# Shaping a minibinder against a MarR family regulator

The target was a DNA-binding transcriptional regulator of the MarR family, or possibly one domain of it: MAESATAAEPTKRTRISAVSAWESLFRAQVAVMRTLAAEFPTRDISFNEYDVLFNLSRQPNRELRLRDLNKHVLLTQPSVSRLVDRLVARGLVAKCPEPSDARGTVIRLTDTGYDMFRRVAVDHMKTITDRVGGRLTPEELETLAVLCDKLRDAS

The starting design was a minibinder of 65 residues: QSFYEELQEMKRELKEMIEEVEASGADDEDARFFLEQLSLQLMNGFVIYDFLNDGGDDFEEEFFQ

Computed backbone of the complex, before any changes:
């Protein structure tokens, strides 16, 4: 009572505002993550299948040795080979013998597989921009980026 | 640190986390879901990077048509 001199001062209100802002940022990130996961176009390919196509698309000839593909994909499935077999069955990738080592297998993204990858990527980019930009004005988007950059740079 | 370098560092860290969860043998749906979401965000980061640096006019036309 005597030690609780005045009502909430600017410093206390600033600390409460910082906690509230962090909570809002955290909850927004979680909500966006959940929405993007739910709206990934899984009817076309699974997320794990997309991961394979994506990693192949980044290679110079859109191909990798099967063993090297394991190192590039984010999933740690013991069944990367089985996943590749499903993609081969769909005509999205092809298995070829390695020219310099008959024991090696090269996985190559087919033209059909590349087109599928691009369509899924474009569709998902639209989802990202809709969920981030569809609720904010261009001015609010710029303010958000500036504020996030300030938080990132303050460390 | 450039955006691309940040994406590469995140990829390495995420792969380590995925390997830890799988090595644990736990059937943890929440951990798996969370790691899948981070993987998707990371891949979206690479797609965005490629779009801004390697996409060309044809890609932008398709996206904005």
């Amino acid at each position: 009572m005597a030690e609780s001199a005045t009502a909430a001062e600017p410093t206390k209100r600033t600390r409460i505002s910082a906690v509230s802002a962090w909570e809002s940022l955290f909850r927004a990130q979680v909500a966006v993550m959940r929405t993007l996961a739910a709206e990934f176009p899984t009817r076309d390919i699974s997320f794990n299948e997309y991961d394979v196509l994506f990693n192949l698309s980044r290679q110079p000839n859109r191909e990798l040795r099967l063993r090297d593909l394991n190192k590039h994909v984010l999933l740690t499935q013991p069944s990367v080979s089985r996943l590749v077999d499903r993609l081969v069955a769909r005509g999205l990738v092809a298995k070829c013998p390695e020219p310099s080592d008959a024991r090696g297998t090269v996985i190559r993204l087919t033209d059909t597989g590349y087109d599928m990858f691009r369509r899924v990527a474009v569709d998902h980019m639209k989802t990202i921009t809709d969920r981030v930009g569809g609720r904010l004005t261009p001015e609010e988007l710029e303010t958000l980026a500036v504020l996030c950059d300030k938080l990132r740079d303050a460390s | 640190q450039s955006f691309y370098e940040e994406l590469q560092e995140m990829k390495r860290e995420l792969k380590e986390m995925i390997e830890e969860v799988e090595a644990s043998g736990a059937d943890d749906e929440d951990a798996r879901f969370f790691l899948e979401q981070l993987s998707l965000q990371l891949m979206n980061g690479f797609v965005i990077y490629d779009f801004l640096n390697d996409g060309g006019d044809d890609f932008e036309e398709e996206f904005f048509q």

Binder helix 2 lay across a largely hydrophobic site that included target M33, F47, Y50, F54 and M125. Helix 1 followed the loop around target L74, and helix 3 rested near target R118 and V122. Every structure and binding effect described here was computed, not measured.

Each mutant was built on the reference, meaning the best design up to that point, and compared with it. All changes were in the binder.

## The middle of helix 2

The first mutant carried N44M, replacing an asparagine that hydrogen-bonded to target H124. It was predicted to stabilize the complex and became the reference. The methionine stayed against H124 and also reached target L36, A37 and F40. This mostly nonpolar patch probably suited a long, flexible hydrophobic side chain better than a short amide.

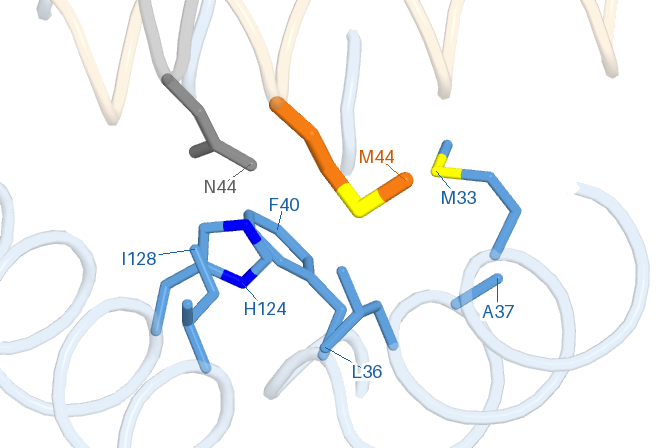
N44M beside target L36, A37, F40 and H124, with the old side chain in gray, the new one in orange and target residues in blue. In every panel, a dashed line is a polar contact in that particular model; the discussion ignores those that don't recur across predictions.

M44F put an aromatic ring on that same patch. The mutant scored level with the reference, so methionine stayed. Phenylalanine kept the same neighbors and added target M33, while binder E62 lost a salt bridge to target R119. The patch apparently had room for a ring without rewarding it.

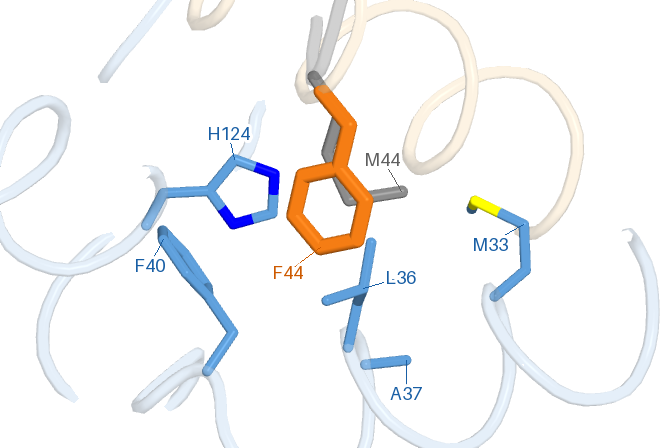
M44F with target M33, L36, A37, F40 and H124.

Q41N, M43I and F51Y came together. Q41 had touched target M33, M43 had lain against target F40, F47 and Y50, and F51 had met target M125. The prediction hardly moved, and the set was dropped. N41 and Y51 kept the old partners, while I43 traded F40 for target D51 and L74, so these fairly conservative swaps may simply have preserved the fit.

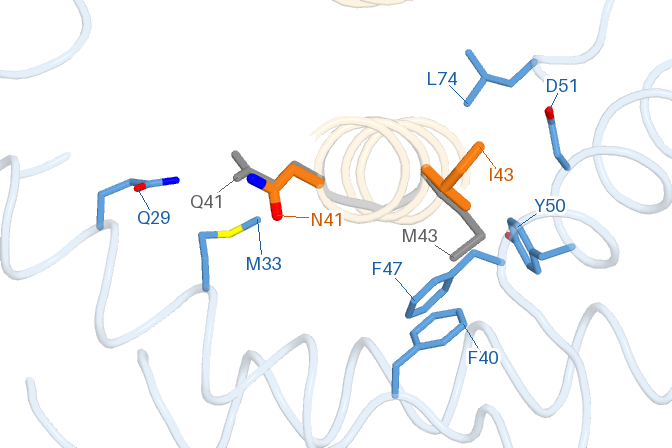
M43I and Q41N among target M33, F40, F47, Y50, D51 and L74.

The next mutant combined Y4E, M43G and M44Q. Y4 had only grazed target R58, whereas both methionines sat in the hydrophobic patch around target F40. The result was a predicted loss, and the binder could no longer be placed reliably. Removing one nonpolar side chain and making its neighbor polar could have undermined the center of the interface, and glycine also tends to weaken helices. No single change could be blamed.

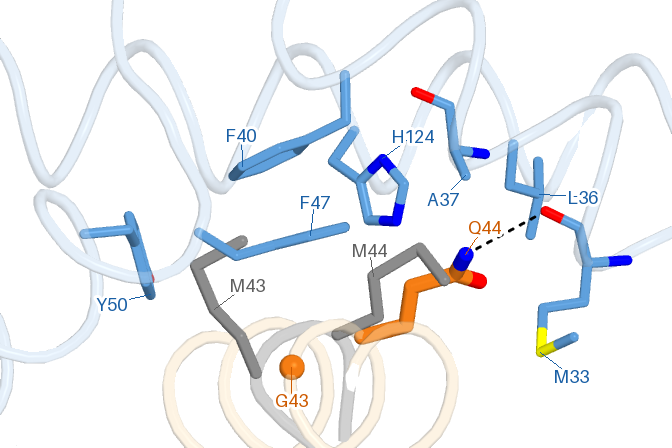
M44Q and M43G near target L36, F40, F47, Y50 and H124.

## The flanking helices and the far end of helix 2

E6Q, E22F and D58V replaced three acidic residues. E22 had hydrogen-bonded to target T76, while E6 and D58 had brushed target R152 and R118, respectively. This mutant scored below the reference, and its position on the target was uncertain. Losing negative charge near arginines may have mattered, but such light contacts explained little.

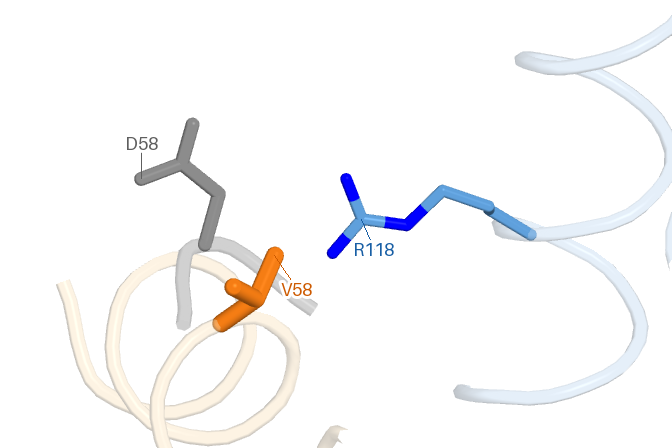
D58V next to target R118.

I48W was paired with D54I. I48 had rested on target M125 and I128, and D54 had formed a salt bridge with target R58. There was no clear predicted gain or loss, and neither change was kept. W48 retained only M125, and I54 found no lasting partner. The binder shifted, giving up some contact with target L74 while its Y4 hydrogen-bonded to R58, so gains and losses may have canceled.

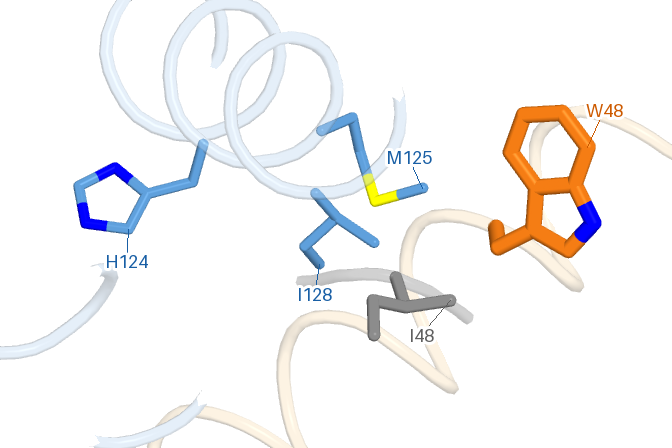
I48W with target H124, M125 and I128.

K15N and F63H altered both flanks. K15 had hydrogen-bonded to the backbone of target N70 and V73 and leaned on target L74, while F63 had covered target M125 and K126. The pair was predicted to destabilize the complex, leaving no trustworthy binding arrangement. Asparagine may have been too short to reach the loop's carbonyls, or histidine too polar to replace the phenyl ring.

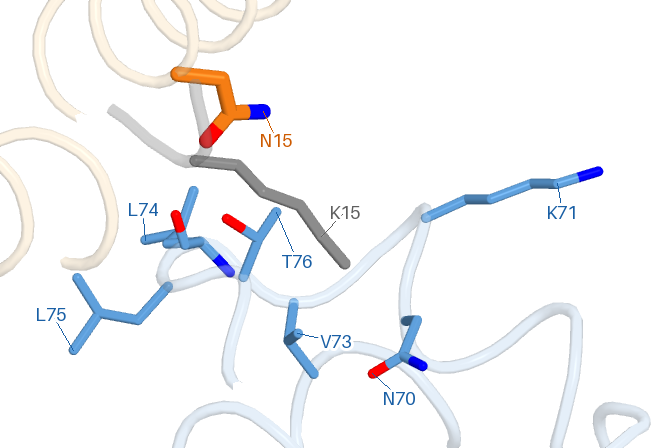
K15N beside the target stretch from N70 to T76.

Another mutant joined K11I to E62Y. K11 had made a salt bridge with target D51, a hydrogen bond to the backbone of target H72 and a contact with target L74. E62 had paired with target R118 and R119 and touched target V122. A predicted loss followed, with the binder's placement in doubt. Both changes removed a charge that complemented the target, a plausible cause.

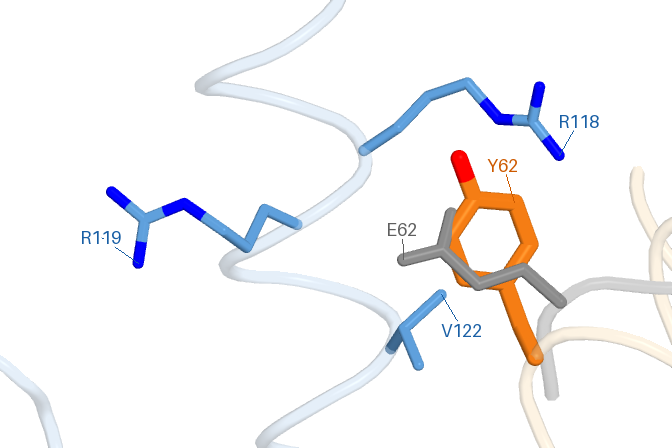
E62Y with target R118, R119 and V122.

I48V trimmed the side chain lying on target M125 and I128. It scored about the same as the reference and was set aside. Valine made no persistent contact, and the binder moved, breaking the salt bridge from its K11 to target D51 and bringing its L40 against target F47 and H124. The interface seemed able to rearrange around different sizes at position 48.

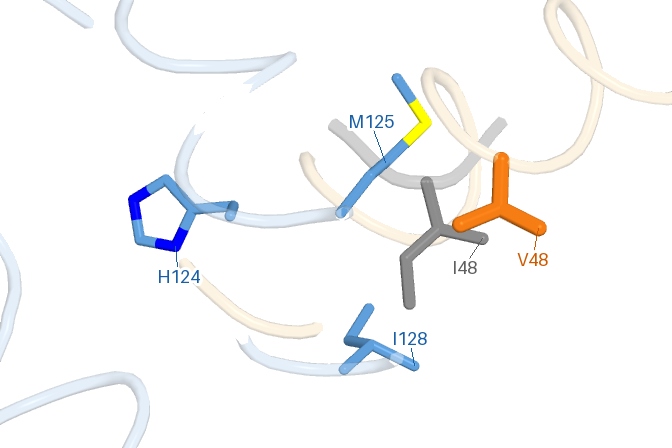
I48V near target H124, M125 and I128.

K11H, L14A and E62S were tried as a group. K11 and E62 had supplied the salt bridges just described, and L14 had pressed against target L74. The mutant fell below the reference, and no dependable pose emerged. Shorter, largely uncharged replacements probably loosened both flanks, although their separate effects were unknown.

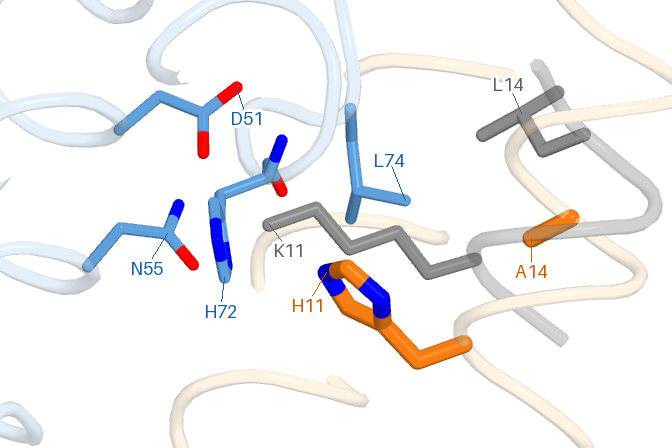
K11H and L14A with target D51, N55, H72 and L74.

E22A removed the side chain that touched and hydrogen-bonded to target T76. Predicted binding was essentially unchanged, and the reference stood. Alanine made only a glancing contact with T76, suggesting that this hydrogen bond contributed little, as is common where water can compete.

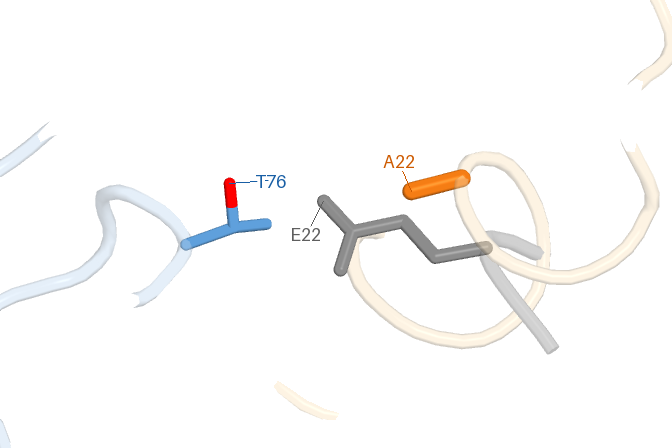
E22A beside target T76.

## Helix 2 and the target's aromatic residues

L40Q, M43I and E60L were introduced together. Binder L40 had touched target A37, M43 had contacted target F40, F47 and Y50, and E60 had had no regular partner. The combination was predicted to stabilize the complex, and all three changes entered the reference. Q40 and M44 now met target F47, I43 lay against target F47, Y50, D51 and L74, and binder K15 gained a hydrogen bond to the backbone of target L75. L60 remained off the interface.

A better fit around F47 may have helped. However, M43I had made the same contacts in an earlier, neutral mutant, so it could not be credited alone.

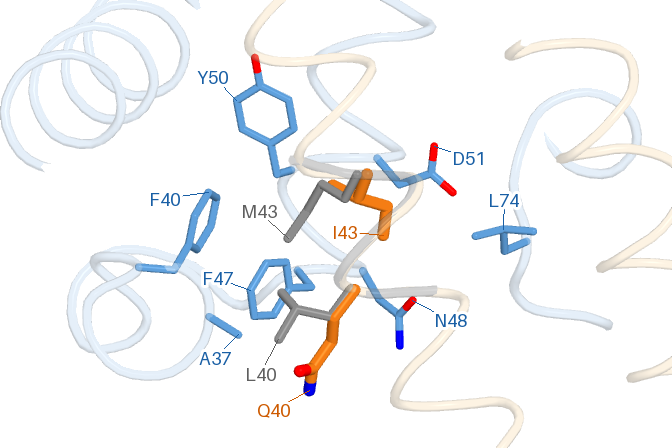
M43I and L40Q among target A37, F40, F47, Y50, D51 and L74.

M44F, I48V and F59L followed. M44 had spanned target M33, L36, A37, F40, F47 and H124, I48 had touched target I128, and F59 had touched target R118. This mutant scored below the new reference. F44 lost M33, L36 and A37, V48 moved to target M125, and L59 stayed on R118. M44F and I48V had each been neutral on the previous reference, so the cost may have come from the combination, the altered surroundings or F59L.

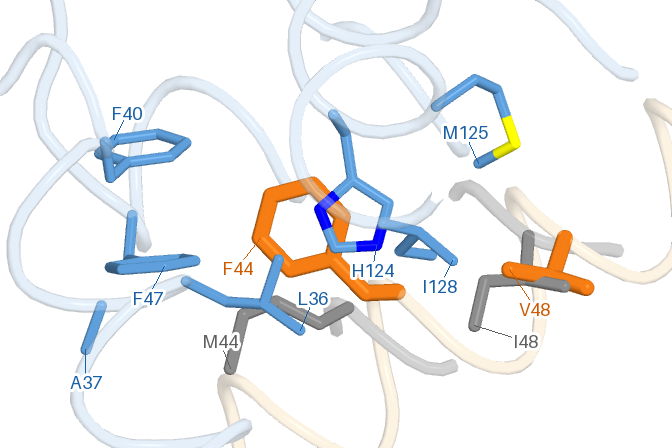
M44F and I48V with target L36, A37, F40, F47, H124, M125 and I128.

D50A changed an aspartate that had begun in a salt bridge with target R58 but now lay against target F54 and F117. It gave a predicted gain and was carried forward. Alanine kept both aromatic neighbors, binder Y4 reached F54, and binder Q41 hydrogen-bonded to target Q29. A carboxylate is costly to bury against nonpolar rings, so a small, helix-friendly methyl group was probably the better match.

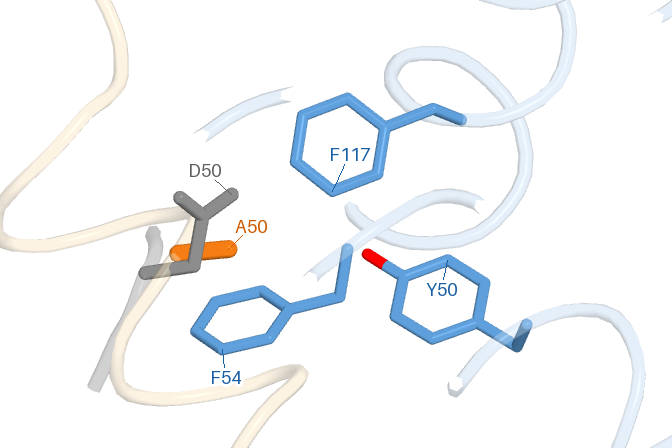
D50A with target Y50, F54 and F117.

Q40A, I43M and M44Y revisited the center. All three old residues had touched target F47, with I43 also reaching target Y50, D51 and L74, and M44 the patch around target L36. The set was predicted to destabilize the complex. A40 had no lasting contact, M43 met only target F40 and F47, and Y44 picked up target M33 but lost L36 and F47. Thinner coverage of F47 and its surroundings was one likely reason.

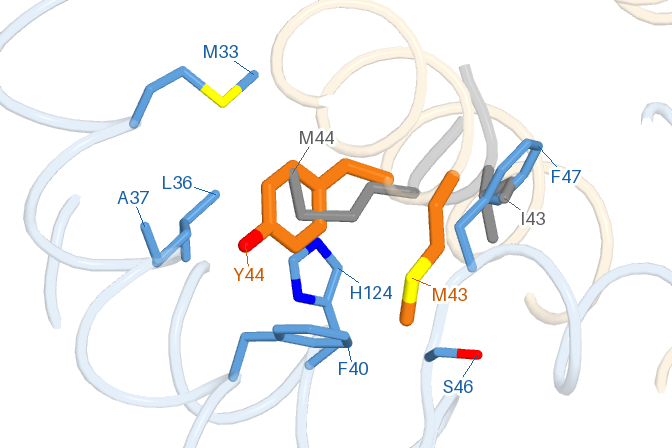
M44Y and I43M near target M33, L36, A37, F40, F47 and H124.

## Around target F54, Y50 and R118

Y4F took the hydroxyl off a ring that rested on target F54 and R58. The mutant scored on a par with the reference, and tyrosine was retained. Phenylalanine kept both contacts, so the hydroxyl appeared dispensable, although binder Y49 lost its hold on R58.

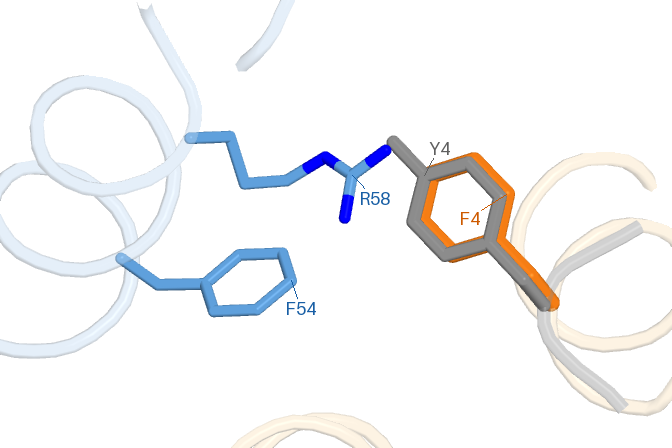
Y4F beside target F54 and R58.

V47A was combined with F59L. Binder V47 had sat among target F40, Y50, A121 and H124, and F59 against target Y114, F117 and R118. The pair brought a predicted gain and became the reference. A47 kept Y50 and H124, while L59 lay along target R118, R119 and V122. Binder E6 formed a salt bridge with target R152, and binder K11 traded its bridge to target D51 for a hydrogen bond to target N55.

Smaller side chains may have let the helices settle more comfortably. F59L had also appeared in a lower-scoring mutant, however, and neither change was tested alone.

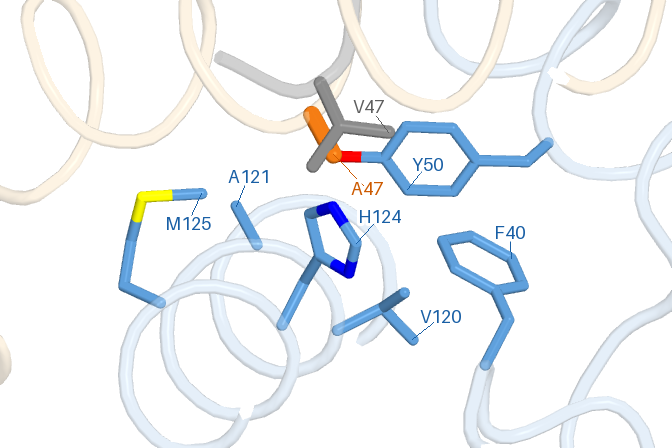
V47A among target F40, Y50, A121, H124 and M125.

## What the target favors

That mutant was the best design overall, carrying L40Q, M43I, N44M, V47A, D50A, F59L and E60L. It scored far above the start, with a confidently predicted interface.

Its sequence was: QSFYEELQEMKRELKEMIEEVEASGADDEDARFFLEQLSQQLIMGFAIYAFLNDGGDDLLEEFFQ

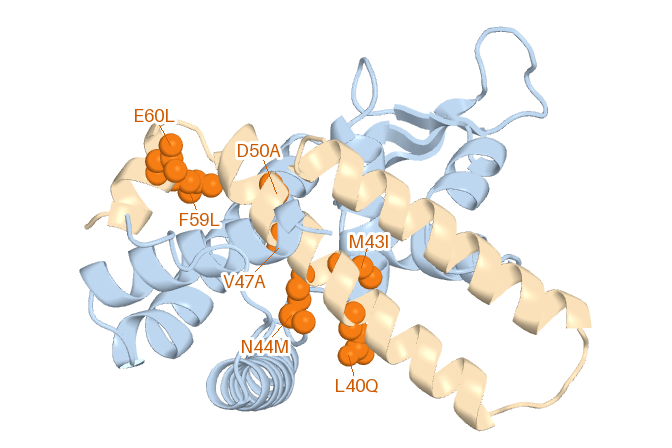
The whole final complex, with the target in pale blue, the binder in pale orange and side chains that differ from the start as orange spheres.

The predictions favored a mostly nonpolar face on helix 2. The clearest evidence was for methionine at binder position 44, against target L36, A37, F40 and H124, and for alanine at position 50, against the target's aromatic rings. Q40 and I43 beside target F47, a small A47 beside target Y50 and L59 on helix 3 were favored only as parts of combinations.

On the flanks, the predictions favored keeping binder K11 and K15 for hydrogen bonds around the target's L74 loop, L14 and F63 for nonpolar contact, and acidic E62 near the target's basic residues, again on evidence from grouped changes. Positions 4, 22 and 48 tolerated some variation. The features to avoid appeared to be a charge against the rings at position 50, small or polar replacements at 43 and 44, and the loss of complementary charges on both flanks at once. Extra aromatic bulk at 44 or 48 brought no predicted benefit.